Variants of a minibinder against a ChrR-like cupin domain

The target is a ChrR-like cupin domain-containing protein from Pseudomonadota, possibly a single domain of it: MSVMLCTAESQKTHGSAARDRITLPYPKFQKLDPIPWRPWVMDGVQYKLLSVNSRTGGFTCMLKVLPGVEAPIHHHLGAIEVMVMEGDICYEDADIGGPGDYMFEPAGDIHQPRTKAGCVLFCVFDGPIAGLAPDGSIAGIVDYKVMLEMAARDGVAEGVHR

The starting design is a 75-residue minibinder: MTEEERNAAYDEGDTPEVKALKAQIREVKRELAAVDPGNPLVIRFKFGFALDTKTETYARVRLRYVRGVLAEARR

Nothing here has been assayed, and all structures and effects on binding are a model's predictions.

The site consists mostly of loops and strands. In the starting complex, binder Phe47 and Phe49 lie against a largely nonpolar patch that includes target Val41, Met42, Pro72, Ile129 and Val142. Target Asp43 forms salt bridges with binder Lys29 and Arg62, and target Arg153 forms one with binder Asp36. The binder's first helix meets target Leu132 and Pro134, while its fourth runs along the target loops around Asp43 and Glu70. Each mutant is made from the running best, initially the starting design, and compared with it.

Judged against the running best, the K46E mutant's predicted hold on the target is far looser. Binder Lys46, in helix 3, only grazes target Gly140 and Ile141, yet with glutamate there the binder cannot be placed reliably. The charge reversal may matter, but such light contacts do not explain the loss.

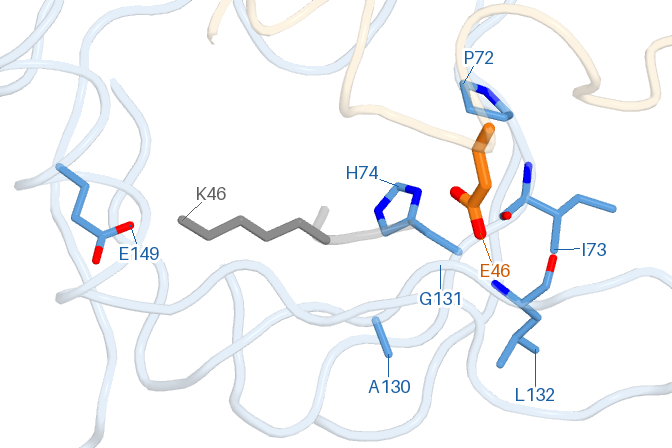
K46E is overlaid on the earlier pose near target Pro72, Leu132 and Glu149, with the old side chain gray, the new one orange and target residues blue. Here and below, any dashes link polar atoms that lie close in one sampled model; a bond that most other predictions lack is treated as absent in the text.

Per the model, V69L probably impairs recognition of the target severely. Binder Val69, in helix 4, rests against target Pro39, and the mutant has no dependable pose. Leucine is also nonpolar but reaches farther, so it may not fit the space that valine occupies.

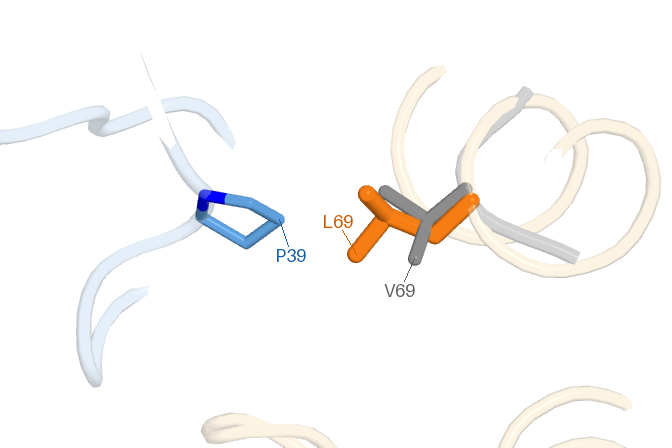
V69L is overlaid on the earlier pose beside target Pro39.

With G48F and Y58H together, binding is expected to decrease sharply. Binder Gly48 sits in a loop that skims target Gly131, Leu132, Ala139 and Gly140. Binder Tyr58, in helix 4, lies against target Val69 and Glu70 and hydrogen-bonds to the latter's backbone. No reliable complex emerges, perhaps because phenylalanine crowds the loop or histidine covers less surface than tyrosine.

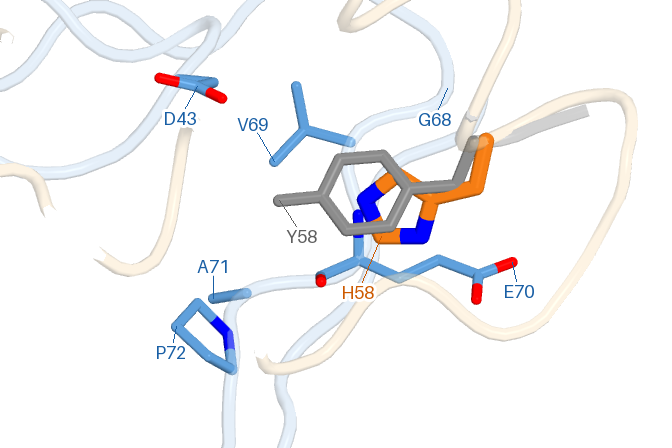
Y58H is shown on the earlier pose with target Gly68, Val69 and Glu70.

The mutant carrying K29H and D36P has a much looser modelled hold than the running best. Binder Lys29 in helix 2 and Asp36 in the following loop pair with target Asp43 and Arg153, respectively. Mostly neutral histidine and uncharged proline are poor substitutes in salt bridges, and proline also constrains the backbone. Either mutation could account for the mutant's uncertain placement.

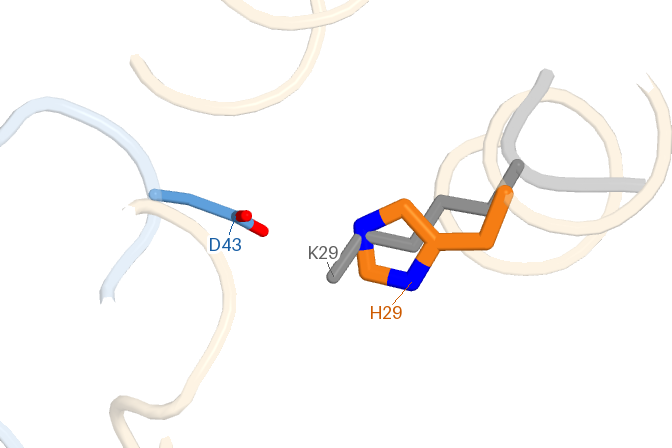
K29H is shown on the earlier pose beside target Asp43.

According to the model, G38K with G48L probably weakens recognition greatly. The backbone of binder Gly38 hydrogen-bonds to target Arg153, and binder Gly48 lies close to the target's strands. The mutant finds no convincing pose. Glycine permits tight turns and close approaches, which larger side chains may prevent in either binder loop.

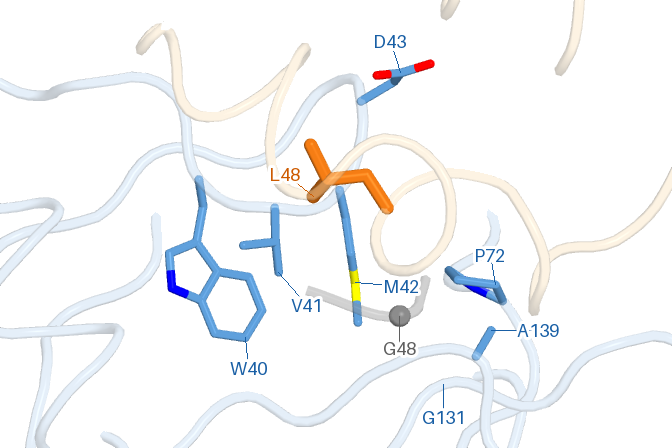
G48L is overlaid on the earlier pose among target Val41, Met42, Gly131 and Ala139.

Once K46N and T55Y are introduced, binding is expected to fall far below that of the running best. Binder Lys46 brushes target Gly140 and Ile141, and binder Thr55, in a loop, brushes target Glu70. The mutant cannot be positioned with confidence, and these marginal contacts offer no clear reason.

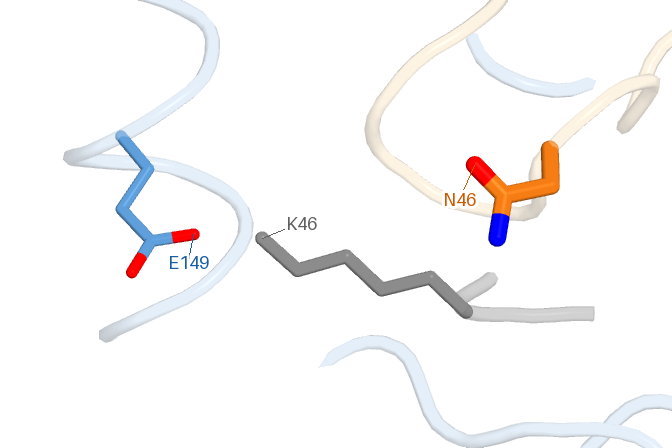
K46N is shown on the earlier pose with target Glu149.

Against the running best, the predicted hold of the Y10N and F47Q mutant is looser. Binder Tyr10, in helix 1, hydrogen-bonds to the backbone of target Leu132 and leans on Pro134. Binder Phe47, in helix 3, covers target Val41, Val142 and Val146. The mutant's pose is uncertain, plausibly because smaller polar amides match these nonpolar surfaces less well than aromatic rings do.

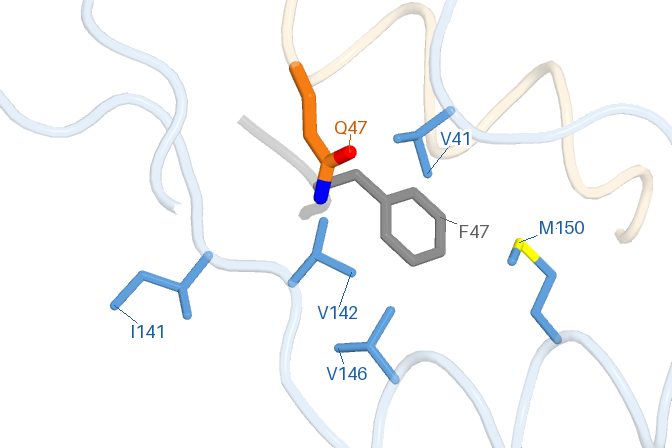
F47Q is overlaid on the earlier pose near target Val41, Val142 and Val146.

Per the model, N39H probably enhances recognition of the target greatly. Binder Asn39, in the loop before helix 3, hardly reaches target Arg153, whereas histidine settles against target Pro39. Other contacts shift too: binder Met1 meets target Pro134, binder Leu41 meets target Met42, and binder Asp52 hydrogen-bonds to the backbone of target Ile73. Binder Pro40 leaves target Trp40, and binder Tyr58 loses both its contact with target Val69 and its hydrogen bond to Glu70. Packing a flat ring against proline may seat the whole binder better. This mutant becomes the running best.

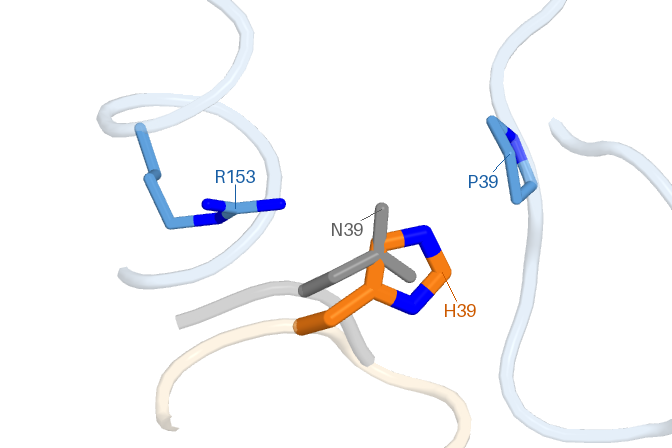
N39H is shown with target Pro39 and Arg153.

When P40I and T53R are added to the N39H design, binding is expected to decrease steeply. Binder Pro40, at the start of helix 3, contacts target Val41 and Met150, and the binder's loop residue Thr53 hydrogen-bonds to target Glu70. Arginine could in principle pair with that glutamate, but no reliable pose results. Its length or the loss of proline's rigidity may be responsible.

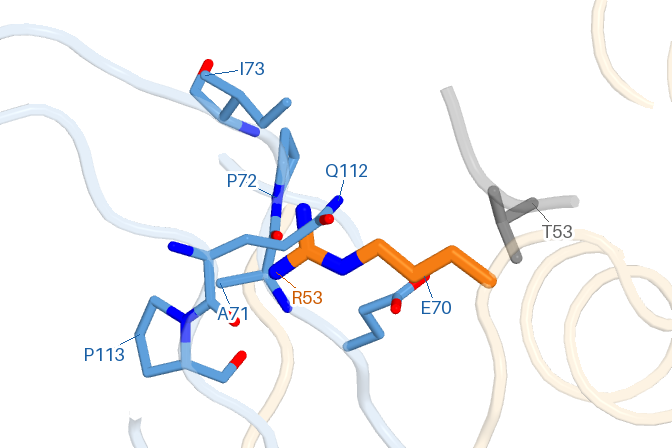
T53R is overlaid on the earlier pose near target Glu70, Ile73 and Gln112.

The D52E and T53I mutant has a far looser computed hold than the running best. Binder Asp52 nestles against target Pro72 and Ile73, hydrogen-bonding to the Ile73 backbone and to Gln112. Glutamate keeps the charge but may overshoot these partners, while an isoleucine side chain cannot hydrogen-bond to target Glu70. The mutant has no trustworthy placement, and the two effects cannot be separated.

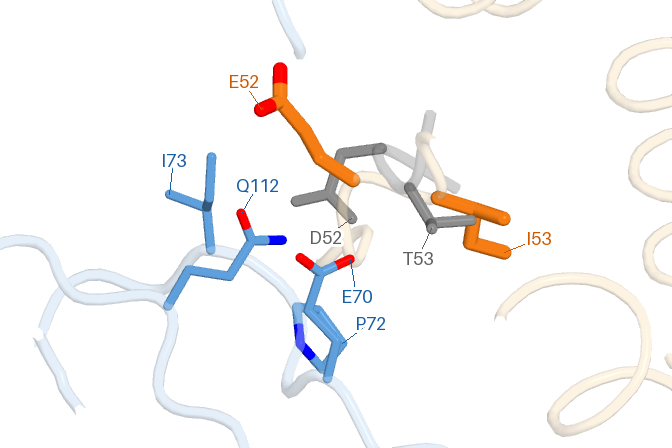
D52E and T53I are shown on the earlier pose with target Glu70, Pro72, Ile73 and Gln112.

The model indicates that R6D with L41N probably impairs recognition. Binder position 6, in helix 1, touches target Pro134 with either side chain. In helix 3, binder Leu41 packs against target Val41 and Met42, whereas asparagine hydrogen-bonds to target Asp43 and the Trp40 backbone. Binder Pro40 gains target Pro39, but packing is lost between binder Asp52 and target Ile73 and between binder Val61 and target Val69. The new bonds apparently do not offset the lost packing or the charge reversal.

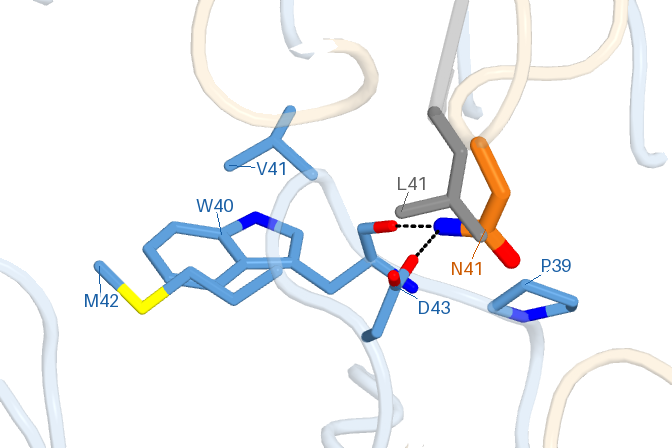
L41N is shown with target Trp40, Val41, Met42 and Asp43.

With Y58S alone, binding is expected to drop greatly relative to the running best. Binder Tyr58 spans target Gly68, Glu70 and Arg114, and the serine mutant has no dependable pose. Serine retains a hydroxyl, which suggests that this position needs the reach and broad surface of the ring.

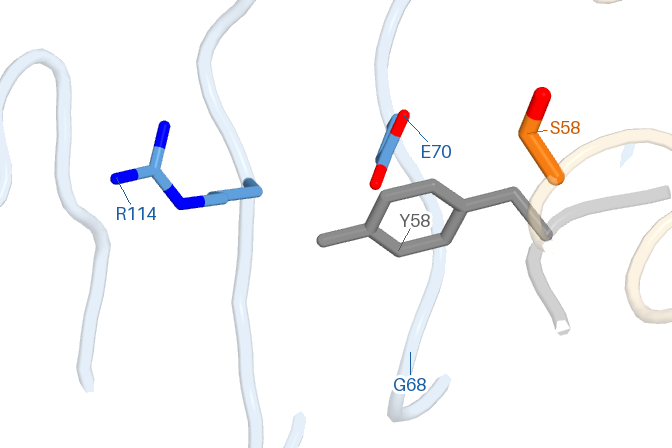
Y58S is shown with target Gly68, Glu70 and Arg114.

Judged against the running best, the L41P and Y58N mutant's modelled hold is much looser. The mutations remove the binder leucine lying on target Val41 and Met42 and the ring lying on target Gly68, Glu70 and Arg114, and the placement becomes uncertain. Proline may distort helix 3, although Y58S suggests that losing the ring could suffice.

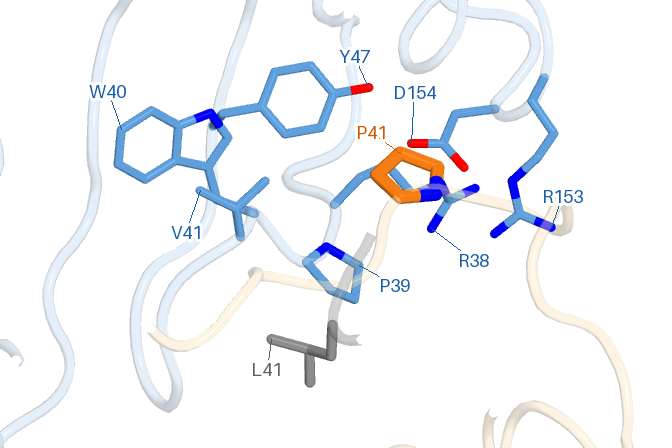
L41P is overlaid on the earlier pose near target Pro39, Trp40 and Val41.

Per the model, M1R probably harms recognition severely. Binder Met1 rests on target Pro134, and no convincing complex forms with arginine. A charged group may suit that nonpolar ring poorly, but one contact at the end of the chain hardly explains so large an effect.

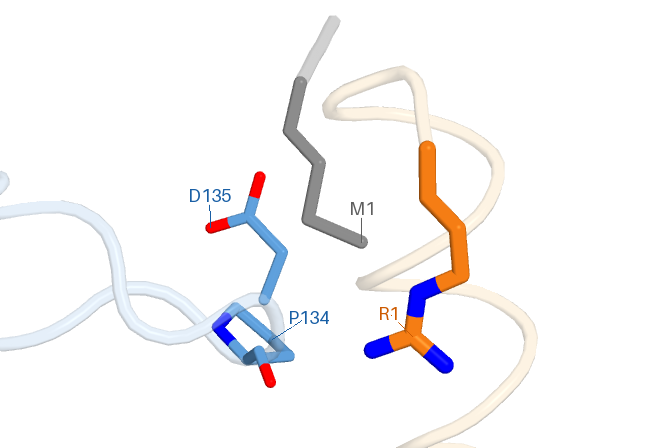
M1R is shown on the earlier pose with target Pro134 and Asp135.

Once L41S and R44G are introduced, binding is expected to increase greatly. Binder Ser41 gives up leucine's packing on target Val41 and Met42 for a hydrogen bond to target Asp43. Also in helix 3, binder Arg44 has no consistent partner on the target, and the glycine replacing it lightly touches target Val41. Binder Pro40 gains target Pro39 and Trp40, and binder Tyr58 regains target Val69. Smaller side chains may let the helix settle closer. Asparagine at binder position 41 also bonds to target Asp43, so that bond does not guarantee a gain, and neither mutation can be credited alone. Both join N39H in the running best.

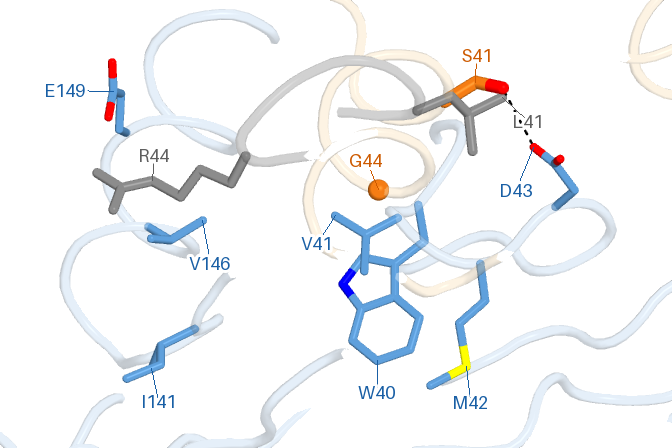
L41S and R44G are shown with target Trp40, Val41, Met42 and Asp43.

The A9M mutant's predicted hold is about as firm as that of the running best. Binder Ala9, in helix 1, already contacts target Pro134, and methionine extends the contact to Asp135. A nonpolar chain probably gains little beside a carboxylate, and the mutation is not carried forward.

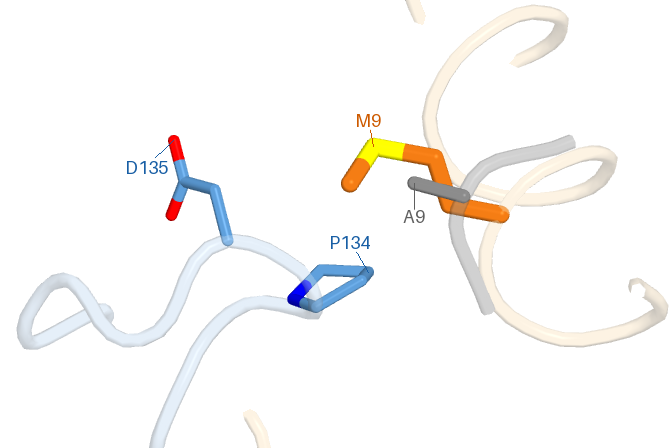
A9M is shown with target Pro134 and Asp135.

In the model, V61E with R62F probably impairs recognition heavily. In helix 4, binder Val61 lies against target Gly68 and Val69, and binder Arg62 forms a salt bridge with target Asp43. The mutant cannot be placed reliably. Putting a charge into a nonpolar contact and removing a partner of target Asp43 are both plausible causes.

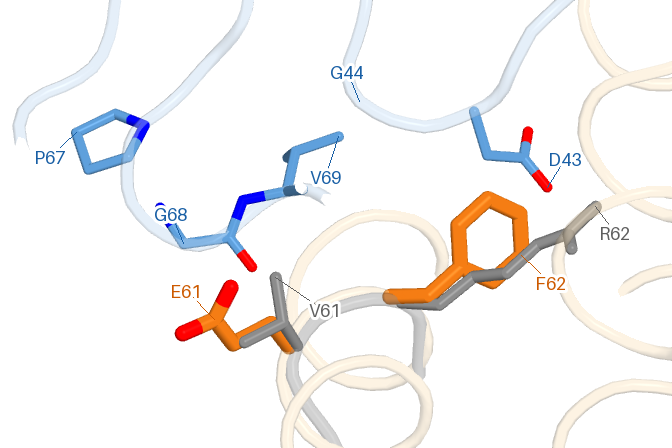
V61E and R62F are overlaid on the earlier pose near target Asp43, Gly68 and Val69.

With D36L, binding is expected to decrease sharply relative to the running best. Binder Asp36 pairs with target Arg153, whereas leucine makes no lasting contact. Farther away, binder Val61 loses target Val69 and binder Val66 loses target Asp43. This single mutation suggests that the salt bridge helps to hold the wider interface in position.

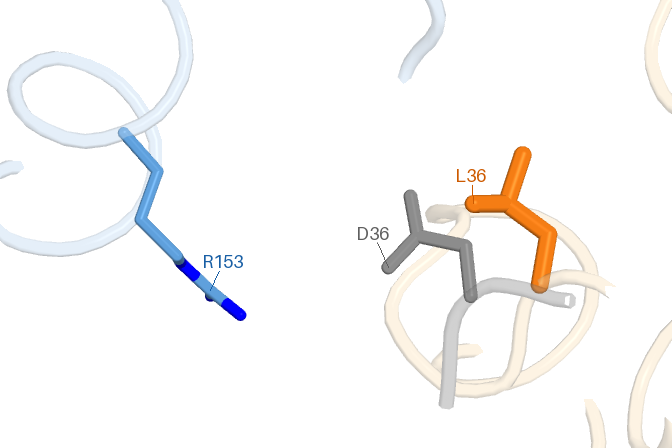
D36L is shown with target Arg153.

Compared with the running best, the F47N and T53Y mutant has a looser predicted hold. Binder Asn47 keeps phenylalanine's contact and backbone hydrogen bond with target Gly140 but no longer covers Ile141 and Val142. Binder Tyr53 leans on target Glu70 without threonine's hydrogen bond. Binder Tyr10 gains target Ala133, but binder Asp52 loses its bond to target Gln112, and binder Tyr58 parts from target Val69 and Arg114. Both reduced nonpolar burial and a disturbed polar loop may contribute, and the running best stands.

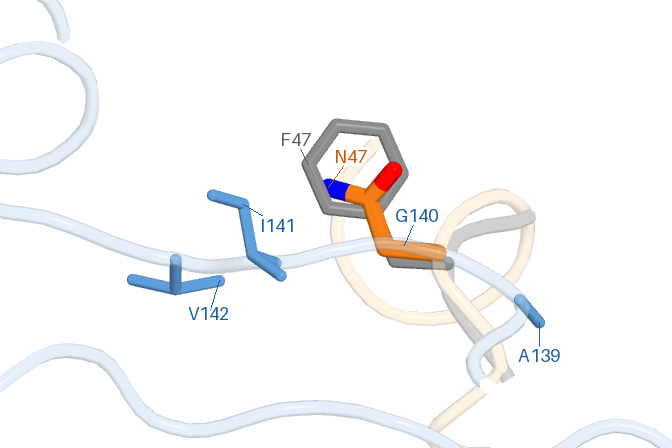
F47N is shown with target Ala139, Gly140, Ile141 and Val142.

The best design overall carries N39H, L41S and R44G, has a confidently modelled interface and is predicted to bind far better than the start: MTEEERNAAYDEGDTPEVKALKAQIREVKRELAAVDPGHPSVIGFKFGFALDTKTETYARVRLRYVRGVLAEARR

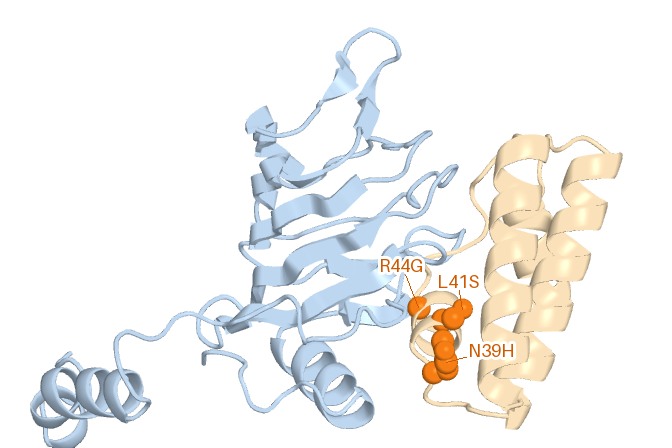
The final complex is shown with the target pale blue, the binder pale orange and the side chains that differ from the start as orange spheres.

The predictions favor a binder with aromatic rings at the center of its interface. Binder Phe47 covers the target strand from Gly140 to Val142, and binder Tyr58 spans target Gly68 to Glu70 and Arg114. Binder Phe49 fills the patch around target Val41, Met42, Pro72 and Ile129, although its importance is inferred from contacts alone. At the margins, binder Met1, Arg6, Ala9 and Tyr10 gather around target Pro134, while binder Val61, Tyr65 and Val66 line the target loops around Asp43 and Gly68.

Around this center, the predictions favor closely matched polar groups: an acid at binder position 36 for target Arg153, binder Lys29 and Arg62 for target Asp43, and the short binder side chains Asp52 and Thr53 for target Ile73, Gln112 and Glu70. They also favor histidine at binder position 39 against target Pro39, along with the small binder residues Ser41 and Gly44 as a pair.

They disfavor removing the charge at binder position 36 or the ring at 58, lengthening binder Val69 to leucine, and placing arginine at position 1. On the less direct evidence of paired mutations, they also disfavor bulk at binder Gly48, polar replacements for binder Phe47 and loss of the salt bridges to target Asp43.